Biochemist: A tryptophan stands out on a helix of our target, the DUF7848 domain-containing protein from Streptomyces. Our binder is a nanobody.

The target sequence: MSGGYRFARFPLVRRSGPLVFRVQCEVCAEIGPQAETGDAAMMWAVLHLDDHPGRELFRELSSTPYRAEPHS

The starting nanobody, numbered sequentially along its chain: QVQLVESGGGLVQAGDSLRLSCAASGRTDNLKAGGWFRQALGKEREFVAVINVISGSTYYTDSVKGRFTISRDNAKNTVYLQMNSLKPEDTAVYYCARIGRVRSPSTGRRSSELYWGQGTQVTVSS

Predicted complex (target, then binder):
Amino acid sequence: MSGGYRFARFPLVRRSGPLVFRVQCEVCAEIGPQAETGDAAMMWAVLHLDDHPGRELFRELSSTPYRAEPHS
Amino acid sequence: QVQLVESGGGLVQAGDSLRLSCAASGRTDNLKAGGWFRQALGKEREFVAVINVISGSTYYTDSVKGRFTISRDNAKNTVYLQMNSLKPEDTAVYYCARIGRVRSPSTGRRSSELYWGQGTQVTVSS
């Protein structure tokens, strides 16, 4: 997914920086630690399920960095 | 703050064994998990194994099942990876990872943090 938001004078554009990941348990809403790969982020989810066998639903969250555009 | 130091890497031949160690120091009182990831040249870092240091439960990527064993010594805050029947495709930098629980000083909310070691090179020649 990509794209920038535009405000009157400061459009938001994707900037350099890593794509990062977290995983959220959808049963209890807890979010695991940030990681730079999906596998590393999923490590928490495996452990969360081990500790809480009935919490079986997870969502991978990713984030990309943005900045306000410096051009004008 | 947690520091992780890996050791035990090296150059070996196919079929050999190596044992990696990951010693944690610093604020280690809430470490809940230990794991190993690896990164071959030109590839993304990938999951190898993880242990829940509380329950002792272990999980492995398919390509290492039956050959690698993760274990822990909680008294030493150390996690190990025993690597048997090594293959050239196991060649990589191996990174220790730990998950610990932390509490935000500003909000009091509990969260998890992921800590990484510096990596240790494992090279398996044919």
């Amino acid at each position: 997914m990509s794209g920038g938001y535009r405000f009157a004078r400061f459009p938001l554009v994707r900037r350099s920086g890593p794509l990062v990941f977290r995983v959220q348990c959808e049963v209890c809403a807890e979010i695991g630690p940030q990681a730079e790969t999906g596998d590393a982020a999923m490590m928490w989810a495996v452990l969360h399920l081990d500790d809480h066998p009935g919490r079986e639903l997870f969502r991978e969250l990713s984030s990309t960095p943005y900045r306000a555009e410096p051009h004008s | 703050q947690v520091q992780l130091v890996e050791s035990g890497g090296g150059l070996v031949q196919a079929g050999d064994s190596l044992r990696l160690s990951c010693a944690a120091s610093g604020r280690t009182d809430n470490l809940k998990a230990g794991g190993w990831f690896r990164q071959a040249l030109g590839k993304e870092r990938e999951f190898v194994a993880v242990i829940n240091v509380i329950s002792g439960s272990t999980y492995y990527t398919d390509s290492v099942k039956g050959r690698f064993t993760i274990s822990r010594d909680n008294a030493k805050n150390t996690v190990y990876l025993q690597m048997n029947s090594l293959k050239p495709e196991d060649t990589a930098v191996y990174y220790c990872a730990r998950i610990g629980r932390v509490r935000s000083p500003s909000t009091g909310r509990r969260s998890s943090e992921l800590y990484w070691g510096q990596g240790t090179q494992v090279t398996v020649s044919s």

What surrounds that tryptophan?

Structural biologist: The target's Trp44 shares a helical face with Ala40, Met43, Val46 and Leu47. Its Asp39 lies at one end, Asp50 and Asp51 at the other, and a loop containing Glu30 and Pro33 runs nearby. Every structure and binding outcome we discuss comes from computation, not measurement.

Biochemist: Each swap goes into the running best, initially the starting nanobody. Would p.Gly35Trp, in CDR1, outcompete it for the target?

Structural biologist: No, it is predicted to lose. The binder's Gly35 has no steady contact with the target, and the tryptophan candidate yields no reliable complex. Such a large ring may simply lack room.

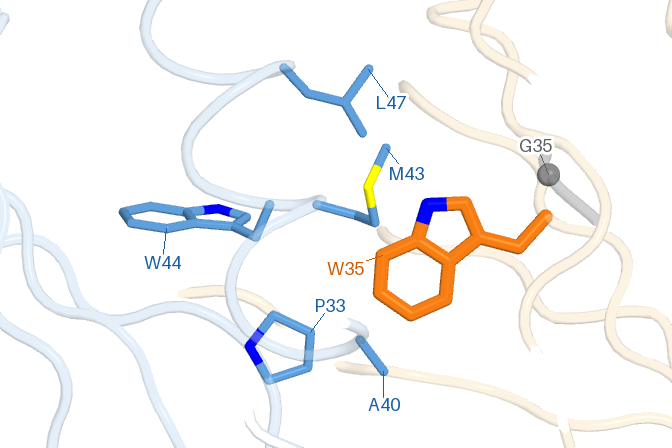
The p.Gly35Trp swap near target Met43, Trp44 and Leu47, with the old residue in gray, the new in orange and the target's in blue. Only one of the repeated predictions is pictured each time, with dashes for its possible hydrogen bonds; the text goes by what most predictions agree on, which may be fewer bonds.

Biochemist: In the model, does p.Ser57His in CDR2 tighten or loosen the complex?

Structural biologist: Neither; modelled binding is about the same. Histidine keeps the serine's hydrogen bond to target Asp50 and also rests against that residue, while binder Arg101 gains a salt bridge to target Glu30. These additions bring no clear benefit, so Ser57 stays.

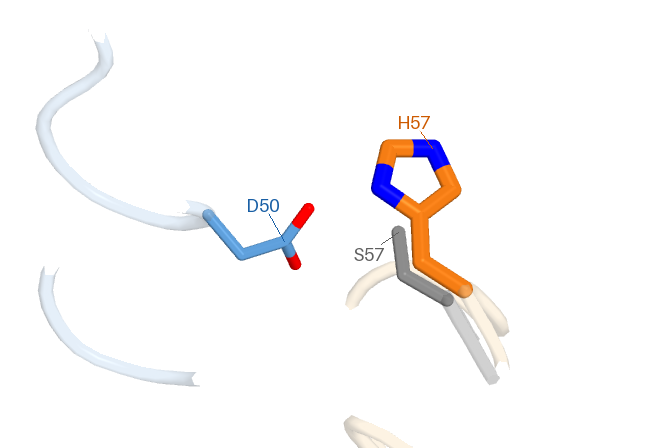
The p.Ser57His swap beside target Asp50.

Biochemist: Does p.Ser55Asp, in the same loop, tend to improve or spoil binding?

Structural biologist: It is predicted to spoil it. The binder's Ser55 hydrogen-bonds to target Asp50, and with aspartate there is no trustworthy arrangement. Replacing a hydroxyl with a carboxylate probably sets negative charges against each other.

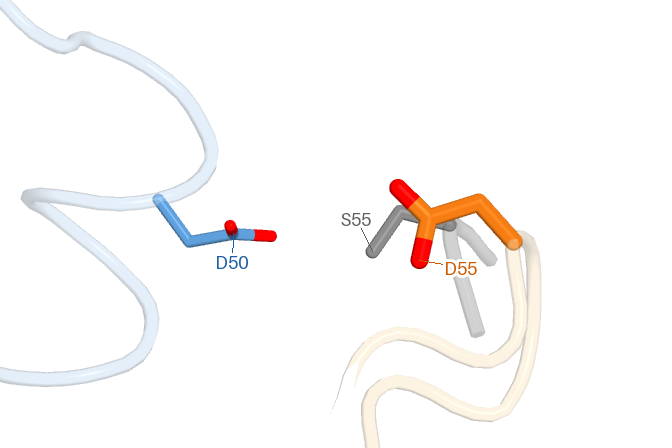
The p.Ser55Asp swap beside target Asp50.

Biochemist: Would p.Ile51Ala + p.Leu114Ser outcompete the running best?

Structural biologist: No, I expect it to lose. The binder's Ile51, in CDR2, only grazes target Leu47, while Leu114, in CDR3, lies against target Pro33 and Ala35. The candidate cannot be placed with confidence. Both swaps remove hydrophobic bulk, and either could be responsible.

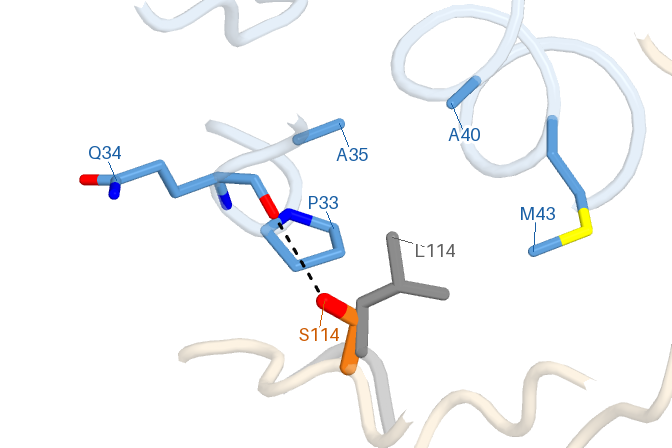
The p.Leu114Ser swap near target Pro33, Gln34 and Ala35.

Biochemist: Does p.Ala33Phe + p.Tyr59Asp tighten or loosen the modelled complex?

Structural biologist: It loosens it in the model, leaving no dependable geometry. The binder's Ala33, in CDR1, touches target Leu47. Its Tyr59, in CDR2, covers target Val46 and Asp50 and hydrogen-bonds to the latter. Phenylalanine might crowd the helix and aspartate might repel it, but this pair cannot separate those possibilities.

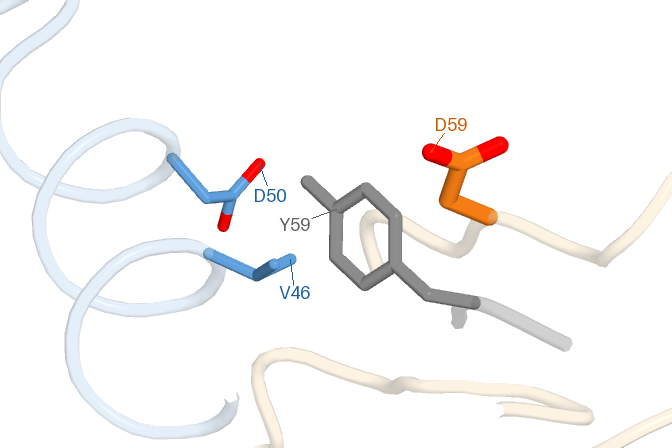
The p.Tyr59Asp swap near target Val46 and Asp50.

Biochemist: Is p.Leu114Gly likely to improve or spoil binding?

Structural biologist: It spoils predicted binding, and no convincing complex emerges. Glycine removes the side chain that meets target Pro33 and Ala35, and may make CDR3 floppier. With this swap isolated, we have better grounds to think the leucine contributes.

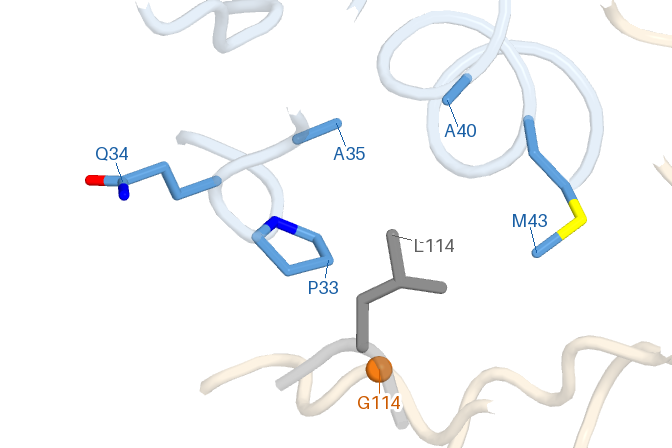
The p.Leu114Gly swap near target Pro33, Gln34 and Ala35.

Biochemist: Would p.Ser57Arg win against the running best?

Structural biologist: Plausibly not; the predictions look evenly matched. Arginine could in principle replace the serine's hydrogen bond to target Asp50 with a salt bridge, but its placement is too uncertain to tell. The contacts cannot explain this tie, and we still have the starting nanobody.

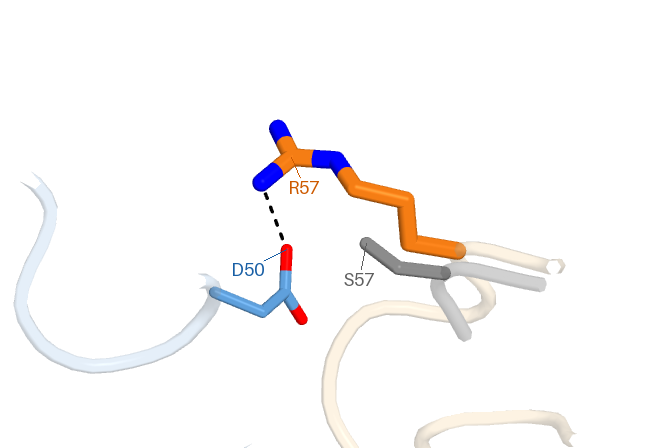
The p.Ser57Arg swap beside target Asp50.

Biochemist: Does p.Ile99Tyr, in CDR3, tighten or loosen the complex?

Structural biologist: It tightens the modelled complex greatly and becomes the running best. Isoleucine touches target Met43 and Trp44. Tyrosine keeps those contacts, reaches target Pro33 and Leu47, and hydrogen-bonds to the backbone of target Ala40. The ring seems to fill the space between helix and loop, with its hydroxyl as an anchor.

Other binder residues adjust too. Phe47 replaces Phe37 against target Met43, Ser112 meets target Gly32, Arg101 forms a salt bridge with target Glu30, and Asn52 stops leaning on target Leu47.

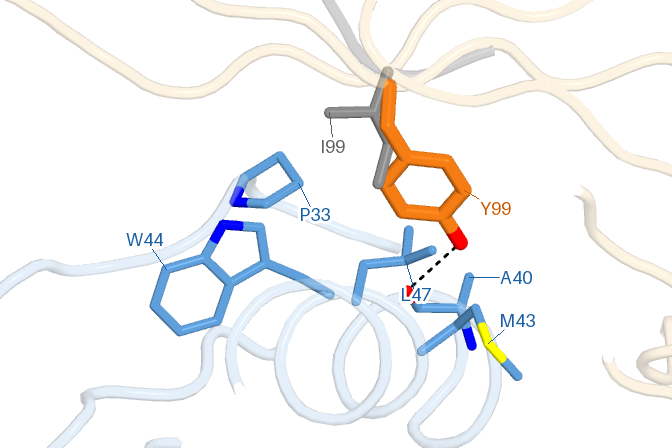
The p.Ile99Tyr swap among target Pro33, Ala40, Met43, Trp44 and Leu47.

Biochemist: With Tyr99 in the binder, does p.Tyr59Trp improve or spoil binding?

Structural biologist: It is predicted to improve it, so we carry it forward. Tyrosine touches target Val46 and hydrogen-bonds to target Asp50. Tryptophan gives up that bond but spreads across target Val46, Leu47 and Asp50, while the backbone of binder Phe47 gains a hydrogen bond to target Asp39. Broader coverage of the helix may outweigh the lost polar contact.

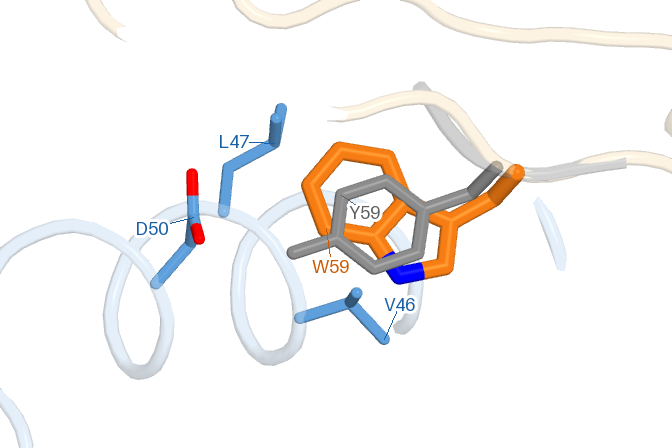
The p.Tyr59Trp swap near target Val46, Leu47 and Asp50.

Biochemist: Would p.Ser57Tyr + p.Tyr99Phe outcompete this running best?

Structural biologist: No, it is expected to lose heavily, with no credible bound arrangement. Phenylalanine lacks the hydroxyl that bonds to the backbone of target Ala40, and a bulky tyrosine replaces the serine bonded to target Asp50. I cannot divide the blame between them.

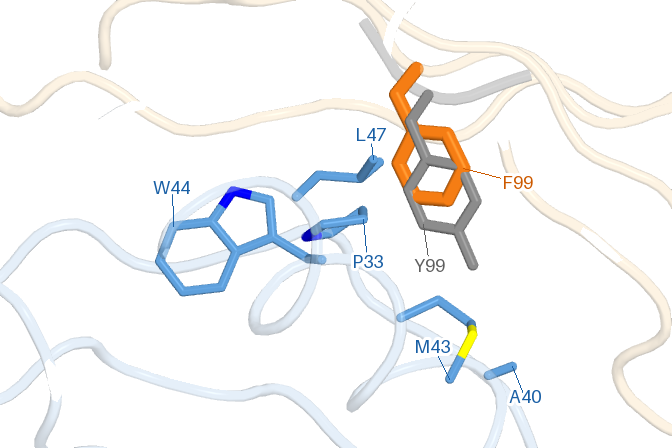
The p.Tyr99Phe swap among target Pro33, Ala40, Met43, Trp44 and Leu47.

Biochemist: Does p.Lys32Tyr + p.Tyr99Val tighten or loosen things?

Structural biologist: Neither; computed binding is roughly level, and the running best stays. Valine loses the tyrosine's extensive contacts and only brushes target Met43 and Leu47. In CDR1, binder position 32 trades a salt bridge to target Asp51 for a hydrogen bond to target Trp44 and contact with target Leu47.

The binder's Arg101 now pairs with target Asp51 and its Phe37 regains target Met43, though its Trp59 and Ser112 lose some contact. The new tyrosine may compensate for the old, but neither swap is isolated.

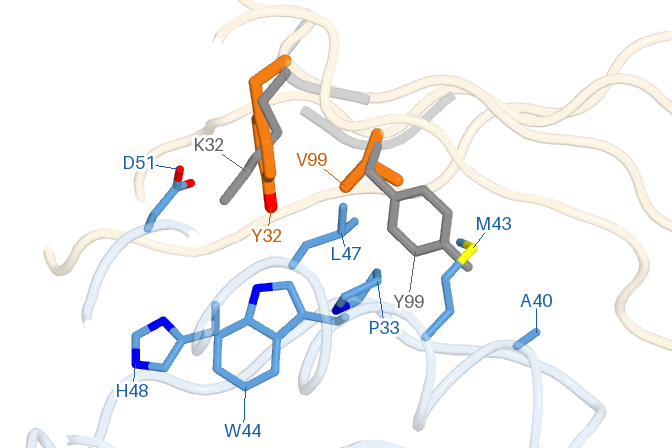
The p.Lys32Tyr + p.Tyr99Val swaps near target Met43, Trp44, Leu47 and Asp51.

Biochemist: Does p.Ser57Pro + p.Ser112Ile tend to help or harm binding?

Structural biologist: It harms predicted binding severely, and the model settles on no reliable complex. Proline cannot donate the serine's hydrogen bond to target Asp50 and may distort CDR2. In CDR3, branched isoleucine may sit awkwardly where Ser112 meets target Gly32 and Pro33. Either could account for the loss.

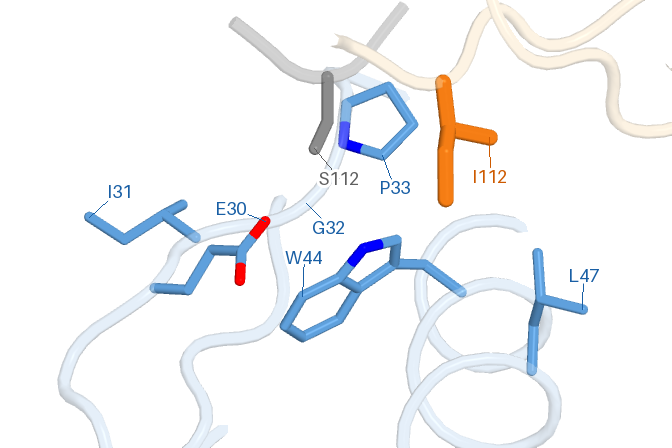
The p.Ser112Ile swap near target Glu30, Gly32, Pro33 and Trp44.

Biochemist: Would p.Val50Phe, in CDR2, outcompete the running best?

Structural biologist: No, it is predicted to lose by a wide margin. Valine touches target Met43 and Leu47, whereas phenylalanine keeps only Met43, which binder Trp59 now also contacts. In these surroundings the ring may seat poorly, although the modest contact changes hardly explain so large a drop.

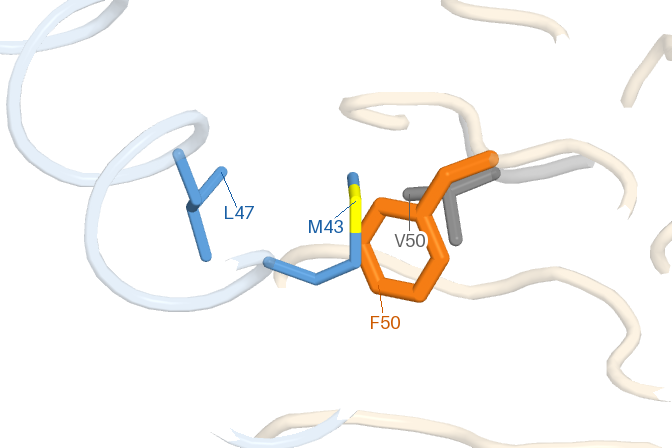
The p.Val50Phe swap near target Met43 and Leu47.

Biochemist: In the model, does p.Asn52Arg + p.Ser112Gln tighten or loosen the complex?

Structural biologist: It loosens the modelled complex markedly, and the placement becomes unreliable. The binder's Asn52, in CDR2, hydrogen-bonds to target Asp50 and Asp51. Arginine has a suitable charge but may be too long for that geometry. Glutamine also changes the surface facing target Gly32 and Pro33, so the cause remains open.

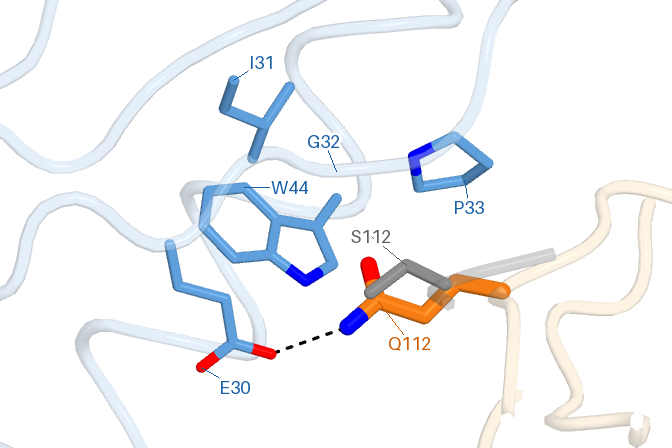
The p.Ser112Gln swap near target Glu30, Gly32, Pro33 and Trp44.

Biochemist: Should p.Ser112Pro improve or spoil binding?

Structural biologist: It is expected to spoil it badly. Proline still touches target Gly32 and Pro33, as serine does. However, binder Tyr99 loses target Met43 and moves its hydrogen bond from the backbone of target Ala40 to target Trp44. Binder Phe37 also replaces Phe47 against target Met43. I infer that proline reshapes CDR3 and unseats the tyrosine.

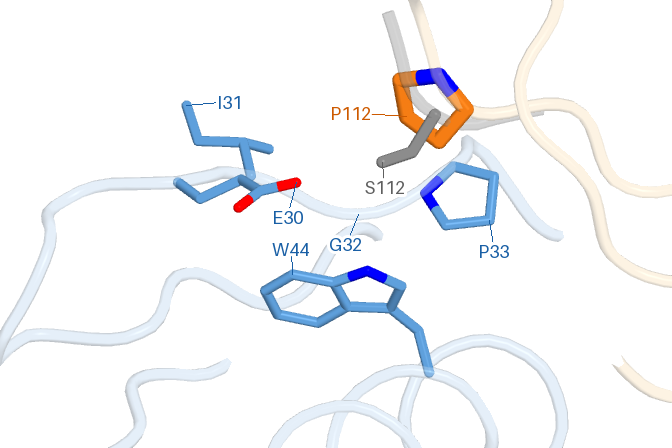
The p.Ser112Pro swap near target Gly32, Pro33 and Trp44.

Biochemist: Would p.Val50Phe + p.Ser112Trp beat the running best?

Structural biologist: Yes, it is predicted to win, and both swaps are kept. The binder's Trp112 retains the serine's contacts with target Gly32 and Pro33, extends to target Glu30, Trp44 and Leu47, and hydrogen-bonds to that glutamate. Its Phe50 now covers target Val46 as well as Met43 and Leu47.

The binder's Asn52 picks up target Leu47 and its Leu114 picks up target Ala35. Meanwhile its Trp59 and Tyr99 release target Leu47, and its Lys32 loses the salt bridge to target Asp51. Since phenylalanine alone fares so poorly, the tryptophan seems to rescue it, perhaps by bridging loop and helix. We have no candidate with only the tryptophan swap.

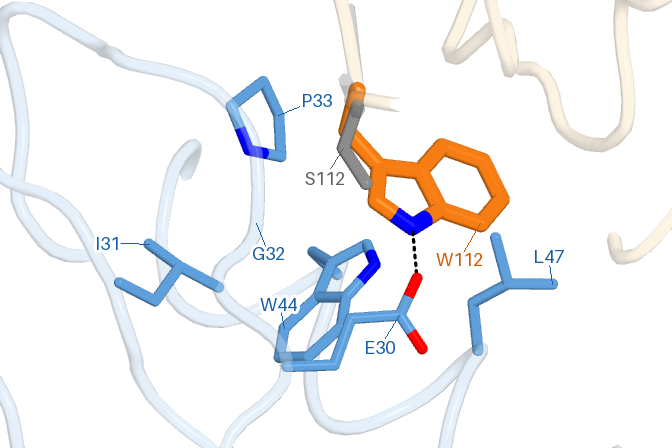
The p.Ser112Trp swap among target Glu30, Gly32, Pro33, Trp44 and Leu47.

Biochemist: In that setting, does p.Tyr99Phe tighten or loosen the complex?

Structural biologist: It loosens it in the model. The ring keeps target Pro33, Met43 and Trp44 and even adds Leu47, but the hydrogen bond to the backbone of target Ala40 disappears. Binder Phe47 also loses touch with target Asp39. The hydroxyl appears useful here, though the valine candidate suggests that a rearranged interface can manage without it.

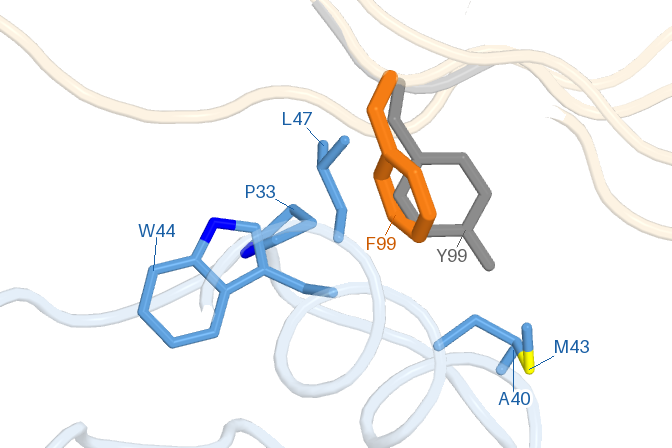
The p.Tyr99Phe swap among target Pro33, Ala40, Met43, Trp44 and Leu47.

Biochemist: Does p.Ser104Asp, in CDR3, tend to improve or spoil binding?

Structural biologist: It seems to do neither in the predictions, so the serine stays. Neither side chain makes steady contact with the target, and the added charge is probably too distant to matter.

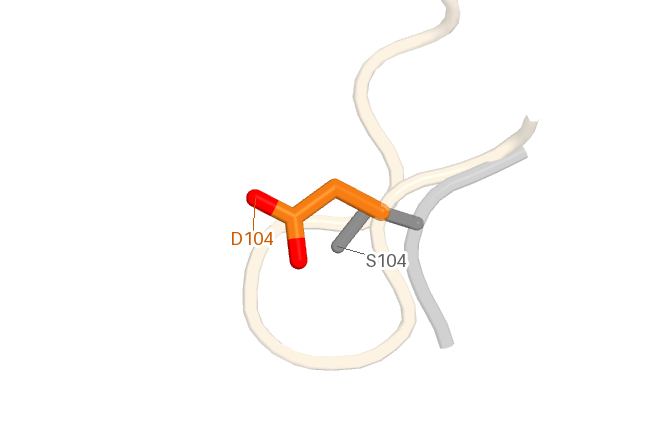
The p.Ser104Asp swap, with no target residue close enough to be drawn.

Biochemist: Would p.Trp112Tyr outcompete the running best?

Structural biologist: No, it is expected to fall far behind. Tyrosine keeps target Gly32, Pro33 and Trp44 but loses Leu47 and Glu30, hydrogen bond included. Binder Phe47 also slips off target Asp39, and binder Phe50 off target Val46. The indole's breadth and its NH donor probably serve this spot in a way the smaller ring cannot.

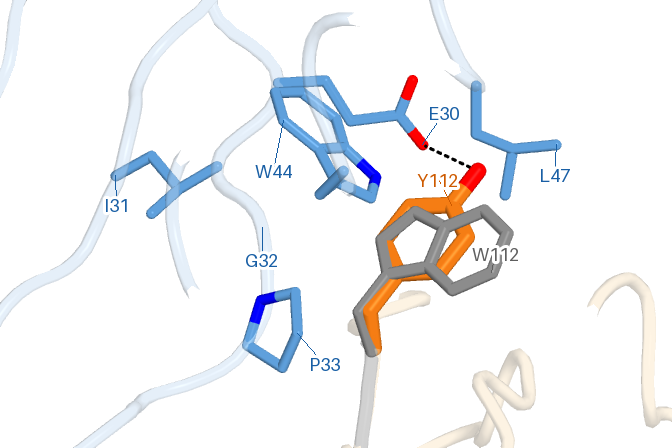
The p.Trp112Tyr swap among target Glu30, Gly32, Pro33, Trp44 and Leu47.

Biochemist: Which candidate is best overall?

Structural biologist: The one carrying p.Val50Phe + p.Tyr59Trp + p.Ile99Tyr + p.Ser112Trp. It is predicted to bind far better than the starting nanobody, with moderate confidence in the interface.

Its sequence: QVQLVESGGGLVQAGDSLRLSCAASGRTDNLKAGGWFRQALGKEREFVAFINVISGSTWYTDSVKGRFTISRDNAKNTVYLQMNSLKPEDTAVYYCARYGRVRSPSTGRRSWELYWGQGTQVTVSS

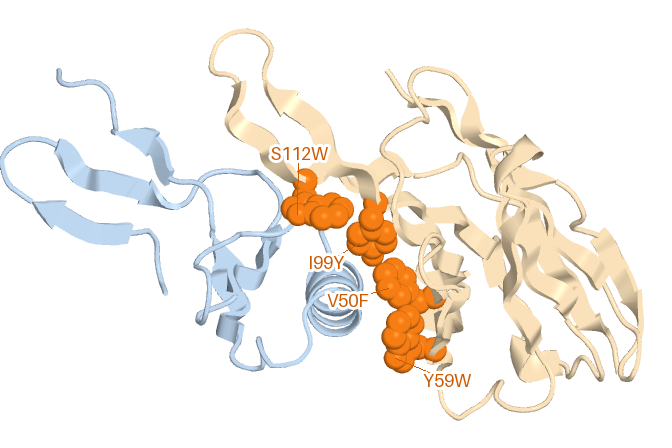
The whole final complex, with the target pale blue, the binder pale orange and the side chains that differ from the start as orange spheres.

Biochemist: So what does this target want from a binder?

Structural biologist: The predictions favor aromatic coverage of the target's hydrophobic helical face and neighboring loop, backed by well-placed hydrogen bonds. In CDR3, that means Tyr99 reaching the backbone of target Ala40, Trp112 spanning target Glu30 to Leu47, and hydrophobic Leu114 against target Pro33 and Ala35. In CDR2, they favor Trp59 over target Val46, and Phe50 only alongside Trp112.

The binder's Asn52, Ser55 and Ser57 supply small, neutral hydrogen-bond donors to the acidic end of the helix, although position 57 tolerates histidine and perhaps arginine. Its Arg101 pairs with target Glu30, and its framework residues Phe37, Phe47 and Trp116 cover the region around target Asp39 and Ala40.

In the binder, the predictions argue against tryptophan at 35, aspartate at 55, proline or tyrosine at 112, phenylalanine at 99 and removing the side chain at 114. They favor a large ring only where its shape, its polar group and its neighbors all suit the site.